# Nanobody substitutions against the G domain of sulfate adenylyltransferase subunit 1

This site asks a binder to cover aromatic and aliphatic side chains, pair with exposed strand backbone and accommodate nearby positive charges, all on one patch of sheet and helix. It belongs to the tr-type G domain of sulfate adenylyltransferase subunit 1 from Erwinia tasmaniensis, and the binder is a 126-residue nanobody.

Target: KSLLRFLTCGSVDDGKSTLIGRLLHDTRQIYEDQLSSLHNDSKRHGTQGEKLDLALLVDGLQAEREQGITIDVAYRYFSTEKRKFIIADTPGHEQYTRNMATGASTCDLAILLIDARKGVLDQTRRHSFISTLLGIKHLVVAINKMDLVDYSQATFEQIKQDYLDFATQLPGNLDIRFVPLSALEGENVAAPSGHMGWYSGPTLLDVLETVEVQRVV

Starting design: EVQLVESGGGVVQPGGSLRLSCAASGFTFSDYLMHWVRQAPGKGPEWVSSILDDGSFTLYADSVKGRFTISRDNSKNTLYLQMNSLRPEDTALYYCARTDGFGDLYIPSPSDFDYSSQGTLVTVSS

All structures and outcomes come from comparing computed models, and none is measured. Numbering is sequential along each chain and follows no antibody scheme.

The starting design, which is the initial running best, lays its CDR3 loop along a target strand, pairing the backbones of Gly103 and Leu105 with target Tyr77 and Tyr75. Binder Phe102 sits between strand and helix, while Asp53 and Asp54 in CDR2 form salt bridges with target Lys84.

## 1. I107P

It would seem that I107P leaves predicted affinity for the target higher. In CDR3, Ile107 packs against target Arg65 and Ile69 and hydrogen-bonds to Arg65 through its backbone. Proline loses that bond and rests on Arg65 and Ile71, while neighbouring binder Tyr106 gains a backbone bond with target Tyr75. Better strand pairing may contribute, and this candidate becomes the running best.

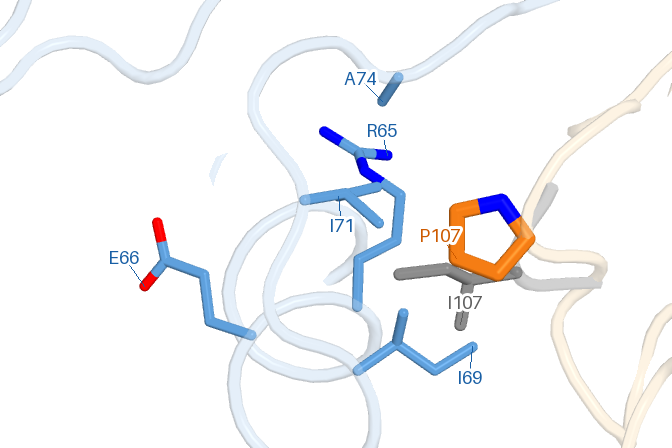
I107P, with the old side chain in gray, the new one in orange, and target residues including Arg65, Ile69 and Ile71 in blue. Dashes in these pictures mark polar contacts in a single prediction; the text follows the consensus of the predictions, so the two can differ.

## 2. F102G

The F102G variant, set against the running best, is predicted to be a weaker binder. Phe102 lies against target Thr27, Arg28, Tyr31 and Phe78, but with glycine the binder cannot be placed reliably. Removing the side chain while loosening the backbone probably unsettles the loop, and Phe102 stays.

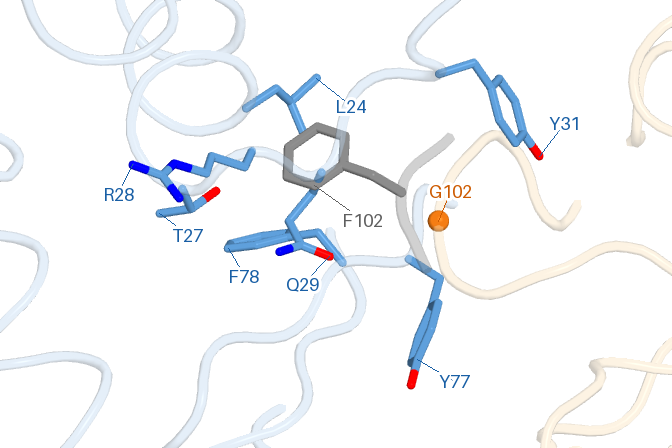
F102G near target Thr27, Arg28, Tyr31 and Phe78.

## 3. P107R

With the running best as the baseline, P107R keeps computed affinity about level. Arginine trades proline's packing against target Arg65 and Ile71 for a salt bridge with target Asp72, and binder Tyr106 loses its hold on target Tyr75. The gains and losses may cancel, and Pro107 is retained.

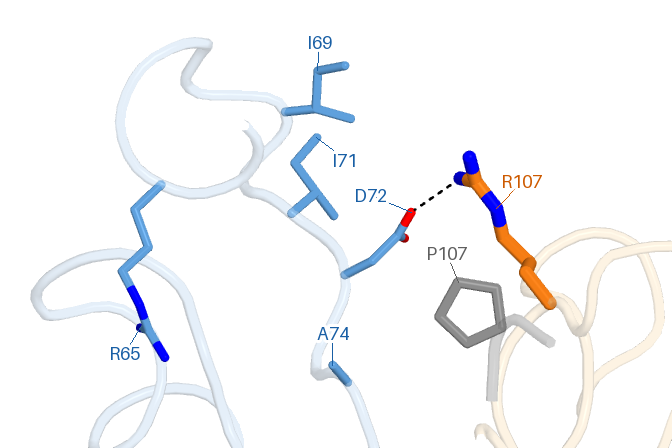
P107R near target Arg65, Ile71 and Asp72.

## 4. D53I

For D53I, predicted affinity is diminished versus the running best. Isoleucine still touches target Lys84 but cannot replace the salt bridge. The binder shifts, and its Asp54 also loses its bridge to that lysine. This edge of the site appears to favor negative charge, and the binder keeps Asp53.

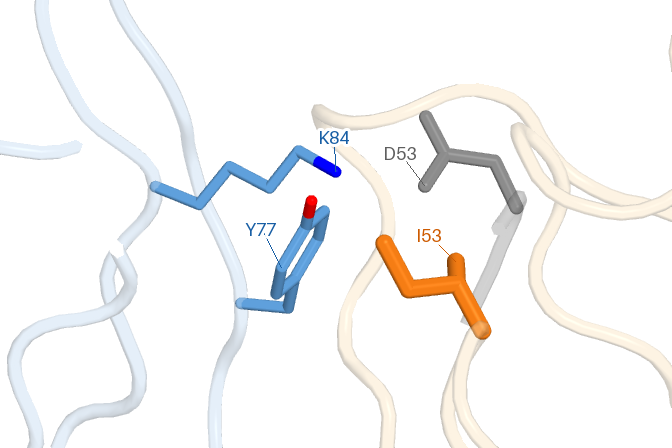
D53I beside target Tyr77 and Lys84.

## 5. L52I and Y106Q

With L52I and Y106Q, the binder is predicted to hold the target far more firmly. In CDR2, Ile52 keeps leucine's contact with target Tyr77 but leaves target Leu3, and binder Asp53 gains packing and a hydrogen bond with Tyr77. Gln106 only grazes target Ile71 and Tyr75, where tyrosine packs and pairs with the Tyr75 backbone. This comparison cannot divide the credit, and both substitutions enter the running best.

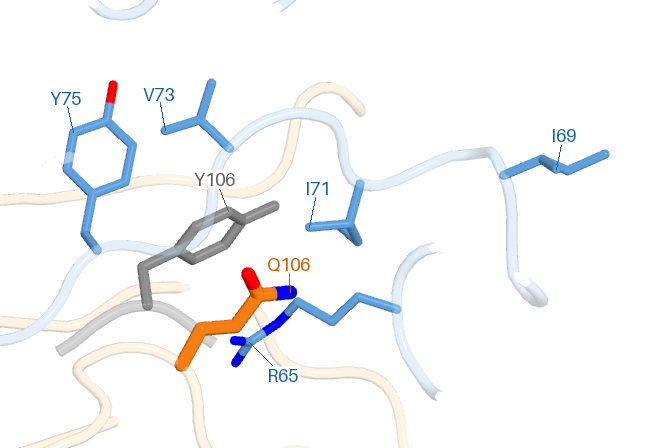
Y106Q near target Ile71, Val73 and Tyr75.

## 6. I52L

Reverting with I52L seems to leave modelled affinity lower. Leucine regains target Leu3, but binder Asp53 and Leu105 lose contacts with target Tyr77. Isoleucine, which branches closer to the backbone, may help these residues settle around that ring. The reversal supports a contribution from Ile52 itself, which stays.

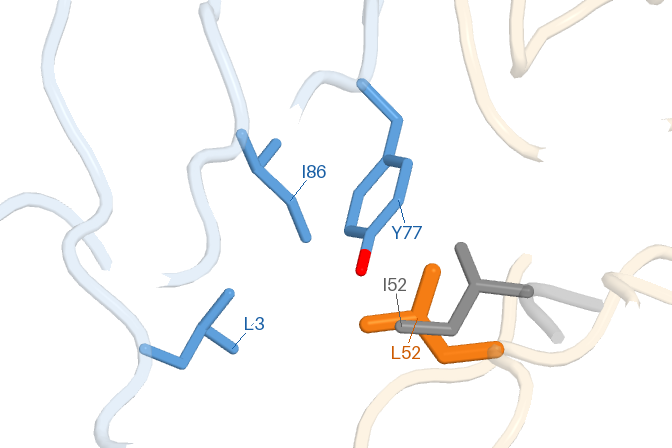
I52L among target Leu3, Tyr77 and Ile86.

## 7. L59S and F102M

Set against the running best, the candidate with L59S and F102M is expected to bind more weakly. Ser59, on the flank of CDR2, loses leucine's packing against target Tyr75 and finds no lasting partner. Met102 keeps target Arg28 and Phe78 but exchanges Thr27 and Tyr31 for Leu24. Either substitution could be responsible, and neither is kept.

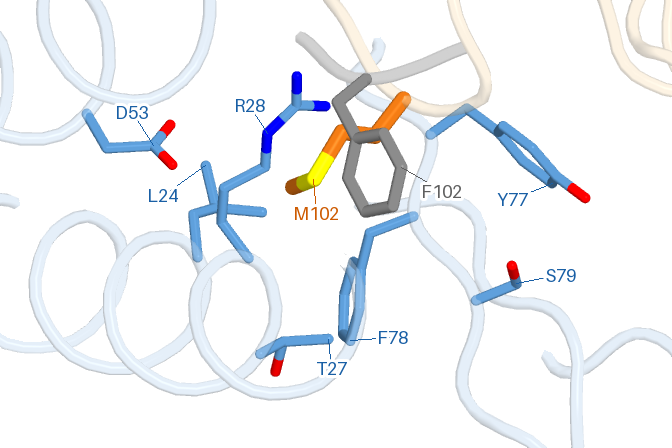
F102M near target Leu24, Arg28 and Phe78.

## 8. F102D

Relative to the running best, F102D lowers predicted affinity. Aspartate forms a salt bridge with target Arg28 and still touches Phe78, but gives up the ring's packing along the helix. The cost of stripping water from a carboxylate plausibly outweighs the new charge pair, and Phe102 remains.

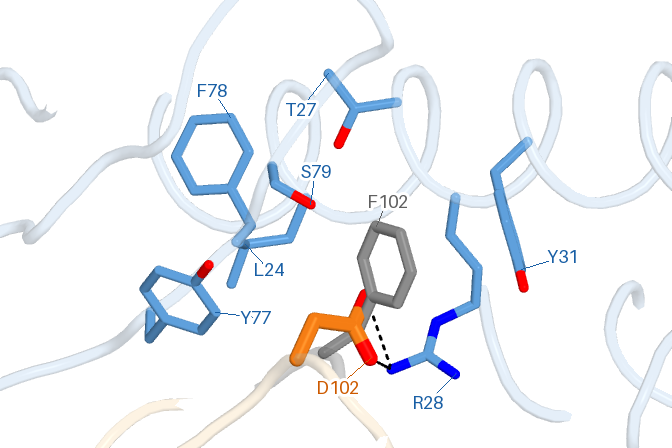
F102D near target Thr27, Arg28 and Phe78.

## 9. P108A

For P108A, computed affinity is slightly improved over the running best. Neither residue makes a persistent target contact from this CDR3 position, although binder Leu105 now reaches target Ile86. Releasing proline's backbone constraint may let the loop seat a little better. Ala108 is carried forward.

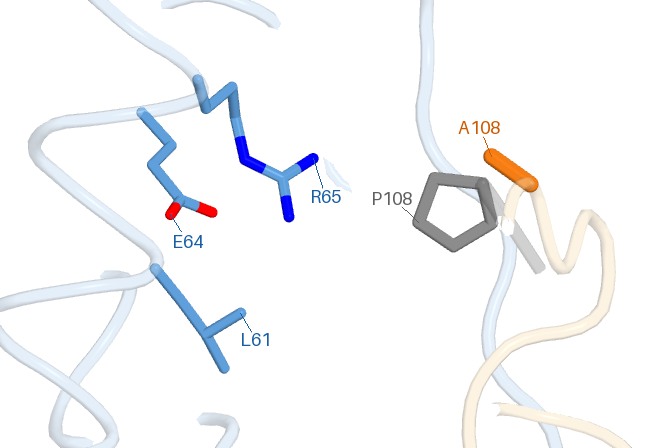
P108A with target Leu61, Glu64 and Arg65.

## 10. I52L

With I52L, now alongside Ala108, the binder is modelled to hold the target slightly less firmly. Leucine again adds target Leu3 to its Tyr77 contact, and binder Asp53 again loses its hydrogen bond to Tyr77. Binder Gln106 also loses a bond to the target Tyr75 backbone. The added packing apparently falls short of compensating, and Ile52 stays.

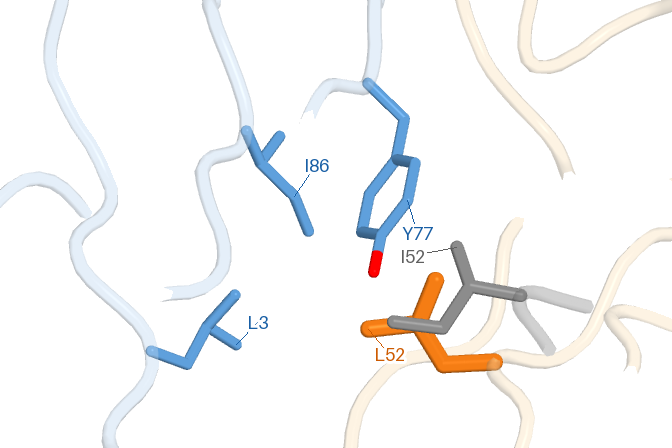
I52L beside target Leu3, Tyr77 and Ile86.

## 11. I52L and G103P

Together, I52L and G103P appear to leave predicted affinity far lower. In the running best, Ile52 touches target Tyr77 and Gly103 pairs with its backbone, whereas this candidate has no dependable placement. Proline lacks an amide hydrogen and cannot adopt many glycine conformations, so it could disrupt the pairing. Since I52L alone costs little, G103P is the likelier cause. Both are discarded.

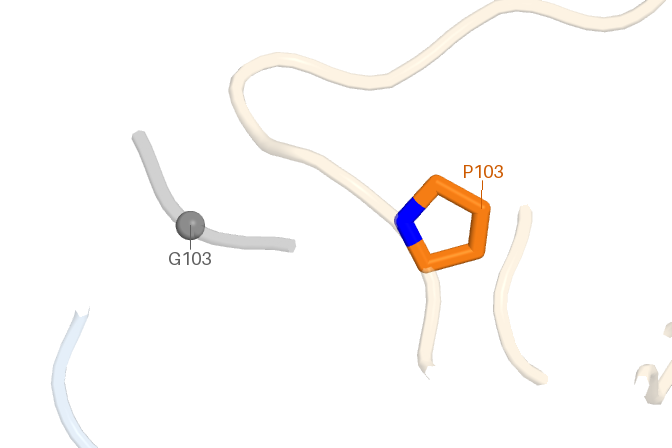
G103P, with the old binder laid onto the new pose and no target residue close enough to draw.

## 12. Q106Y

The Q106Y variant is a weaker predicted binder than the running best. Gln106 hydrogen-bonds to the backbone of target Tyr75. Tyrosine bonds there through its own backbone and covers target Ile69, Ile71 and Tyr75, while binder Phe57 and Leu105 lose packing against target Tyr75 and Arg76, respectively. The ring may gain its contacts at the expense of other residues. Gln106 is retained.

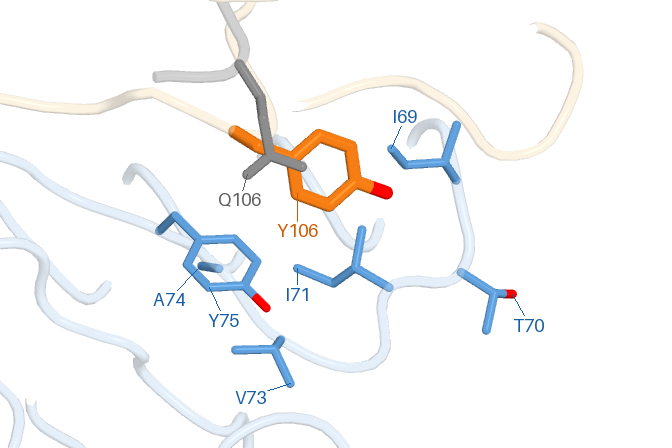
Q106Y near target Ile69, Ile71 and Tyr75.

## 13. F102Y

Taking the running best as the baseline, F102Y lowers modelled affinity. Tyrosine exchanges target Tyr31 for Leu24 and hydrogen-bonds to target Thr27 and the backbones of Thr27, Arg28 and Ser79. These bonds may not repay the cost of burying a hydroxyl group, and Phe102 stays.

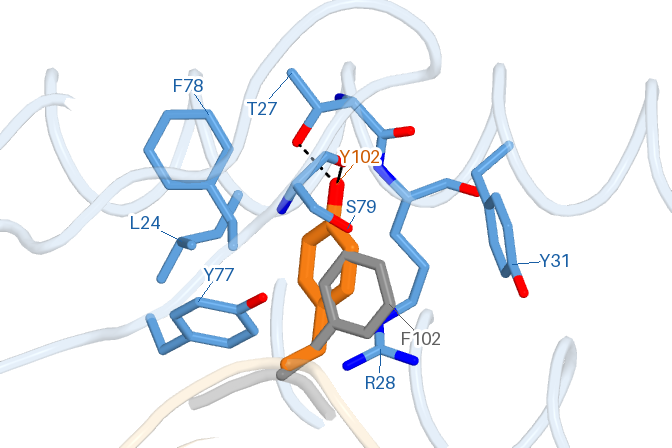
F102Y near target Leu24, Thr27, Arg28 and Ser79.

## 14. F102P

For F102P, predicted affinity is roughly retained. Like phenylalanine, proline contacts target Thr27, Arg28 and Phe78 and bonds to Arg28 through its backbone, though it touches Leu24 in place of Tyr31. Neither aromaticity nor the Tyr31 contact therefore seems essential, perhaps because a compact, rigid nonpolar ring can also serve. The running best keeps Phe102.

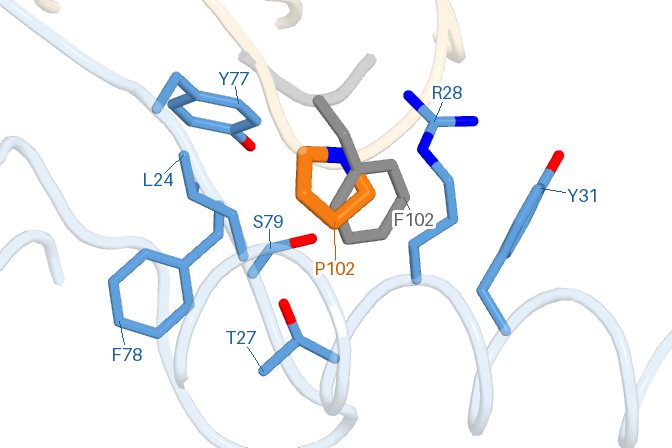
F102P near target Leu24, Thr27, Arg28 and Phe78.

## 15. Q106W

With Q106W, the binder is expected to grip the target less firmly. Tryptophan replaces glutamine's hydrogen bond with backbone pairing to target Tyr75 and spreads over Ile71, Val73, Ala74 and Tyr75. Meanwhile, binder Leu105 loses packing against target Arg76 and Tyr77. As with tyrosine, a bulky ring seems to disturb its neighbour, and Gln106 remains.

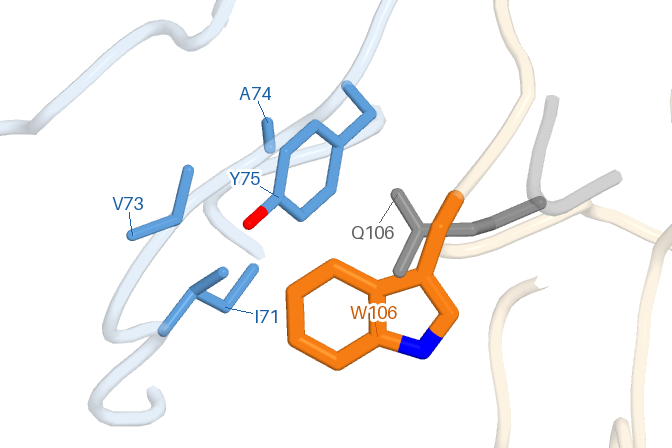
Q106W beside target Ile71, Val73, Ala74 and Tyr75.

## 16. F102Q and G103S

It would seem that F102Q with G103S leaves computed affinity lower. Gln102 gains hydrogen bonds to target Thr27 and the backbones of Arg28 and Ser79, but loses packing against Thr27 and Tyr31. Ser103 preserves glycine's pairing with target Tyr77. The result fits a penalty for polarity at binder position 102, although serine's share is unknown. Neither substitution is adopted.

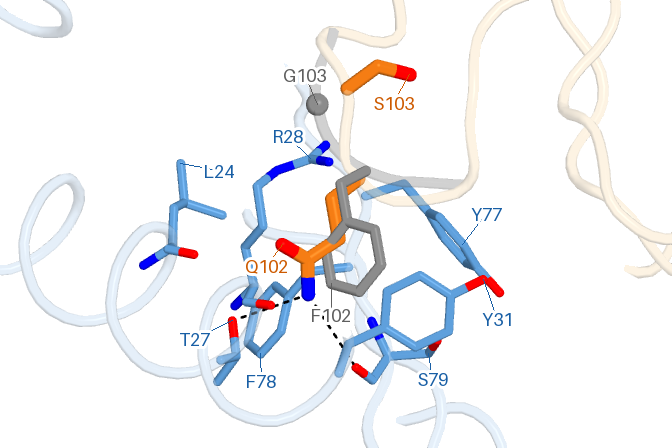
F102Q and G103S near target Thr27, Arg28, Tyr77 and Ser79.

## 17. F102L and L105I

The candidate with F102L and L105I, set against the running best, is predicted to be a far weaker binder. Leu102 touches target Leu24 and Arg28, losing Thr27, Tyr31, Phe78 and the backbone bond to Arg28. Ile105 keeps the strand contacts but no longer reaches target Ile86, and binder Asp100 loses its salt bridge with Arg28. Losses at several points along CDR3 may add up, and both substitutions are dropped.

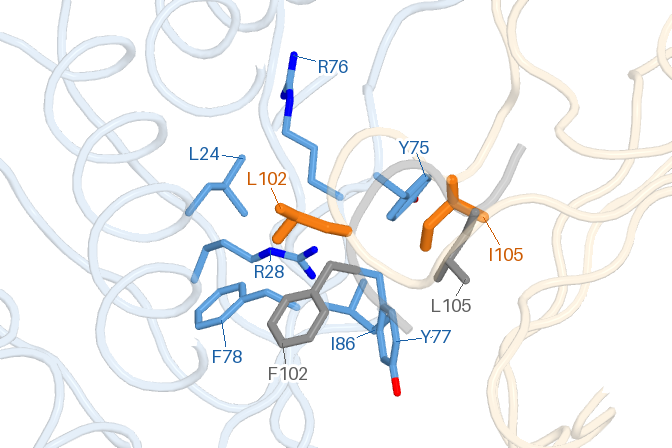
F102L and L105I with target Leu24, Arg28, Tyr75, Tyr77 and Ile86.

## 18. F102L

Compared with the running best, F102L alone lowers expected affinity. Leucine contacts target Leu24, Arg28 and Phe78, but lacks the packing against Thr27 and the backbone bond to Arg28 that phenylalanine and proline share. Hydrophobicity alone thus seems insufficient, and Phe102 stays. The drop is milder than in the preceding candidate, suggesting that L105I adds a cost there.

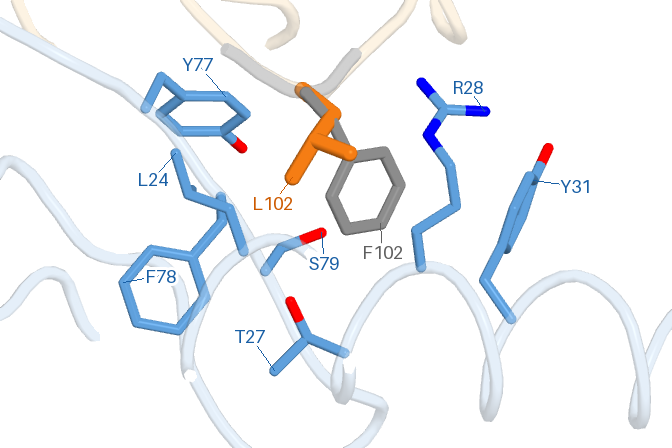
F102L near target Leu24, Thr27, Arg28 and Phe78.

## 19. F102Y and Q106E

For F102Y with Q106E, predicted affinity is diminished versus the running best. Tyr102 bonds to the target Ser79 backbone but loses Tyr31 and the backbone bond to Arg28. Glu106 only brushes target Val73, Ala74 and Tyr75, and its carboxylate cannot donate the hydrogen bond that glutamine's amide can. F102Y is unfavorable alone, so the effect of Q106E is unresolved. Neither is kept.

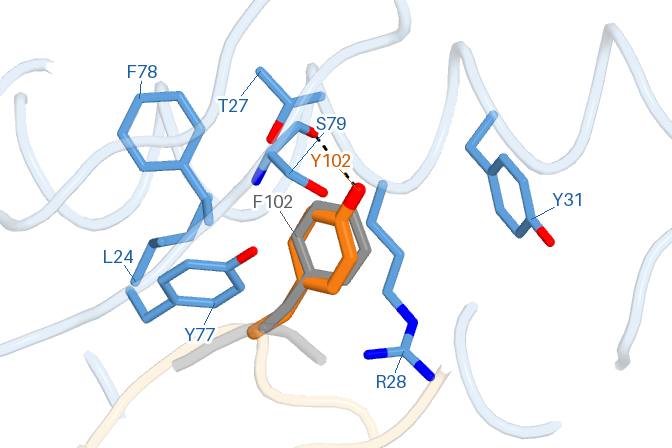
F102Y near target Thr27, Arg28, Phe78 and Ser79.

## The resulting design and the target's preferences

The overall best is candidate 9, which carries L52I, Y106Q, I107P and P108A. Its interface is modelled with confidence, and it is predicted to bind far better than the starting design.

Final design: EVQLVESGGGVVQPGGSLRLSCAASGFTFSDYLMHWVRQAPGKGPEWVSSIIDDGSFTLYADSVKGRFTISRDNSKNTLYLQMNSLRPEDTALYYCARTDGFGDLQPASPSDFDYSSQGTLVTVSS

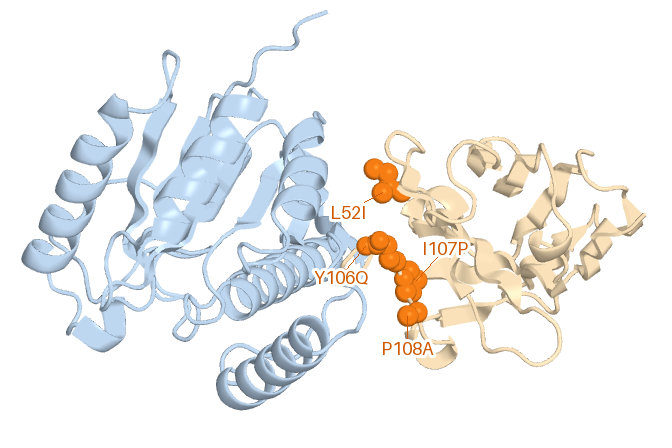
The whole final complex, with the target in pale blue, the binder in pale orange and the side chains that differ from the start as orange spheres.

The predictions favor a binder whose CDR3 pairs with the target strand from Tyr75 to Tyr77, using glycine at binder position 103 and leucine at 105. Glutamine suits 106, where it bonds to the target backbone. Position 102 is best filled by a nonpolar ring, phenylalanine or proline, fitted against target Thr27, Arg28 and Phe78. Proline and arginine serve about equally at 107, and alanine has a slight edge over proline at 108.

In CDR2, the models prefer isoleucine at 52 against target Tyr77 and aspartate at 53, which bonds to that tyrosine and joins binder Asp54 in pairing with target Lys84. Binder Leu33, Phe57 and Leu59 cover the strand's tyrosines, and Asp100 pairs with target Arg28, although none of these is varied alone.

The predictions argue against glycine, polar groups or flexible nonpolar chains at binder position 102, large aromatics at 106, leucine at 52 and a hydrophobic replacement at 53. Paired substitutions also cast doubt on proline at 103 and isoleucine at 105. Extra contacts at one residue are a poor guide to predicted affinity here, especially when its neighbours lose their fit around target Tyr75 and Tyr77.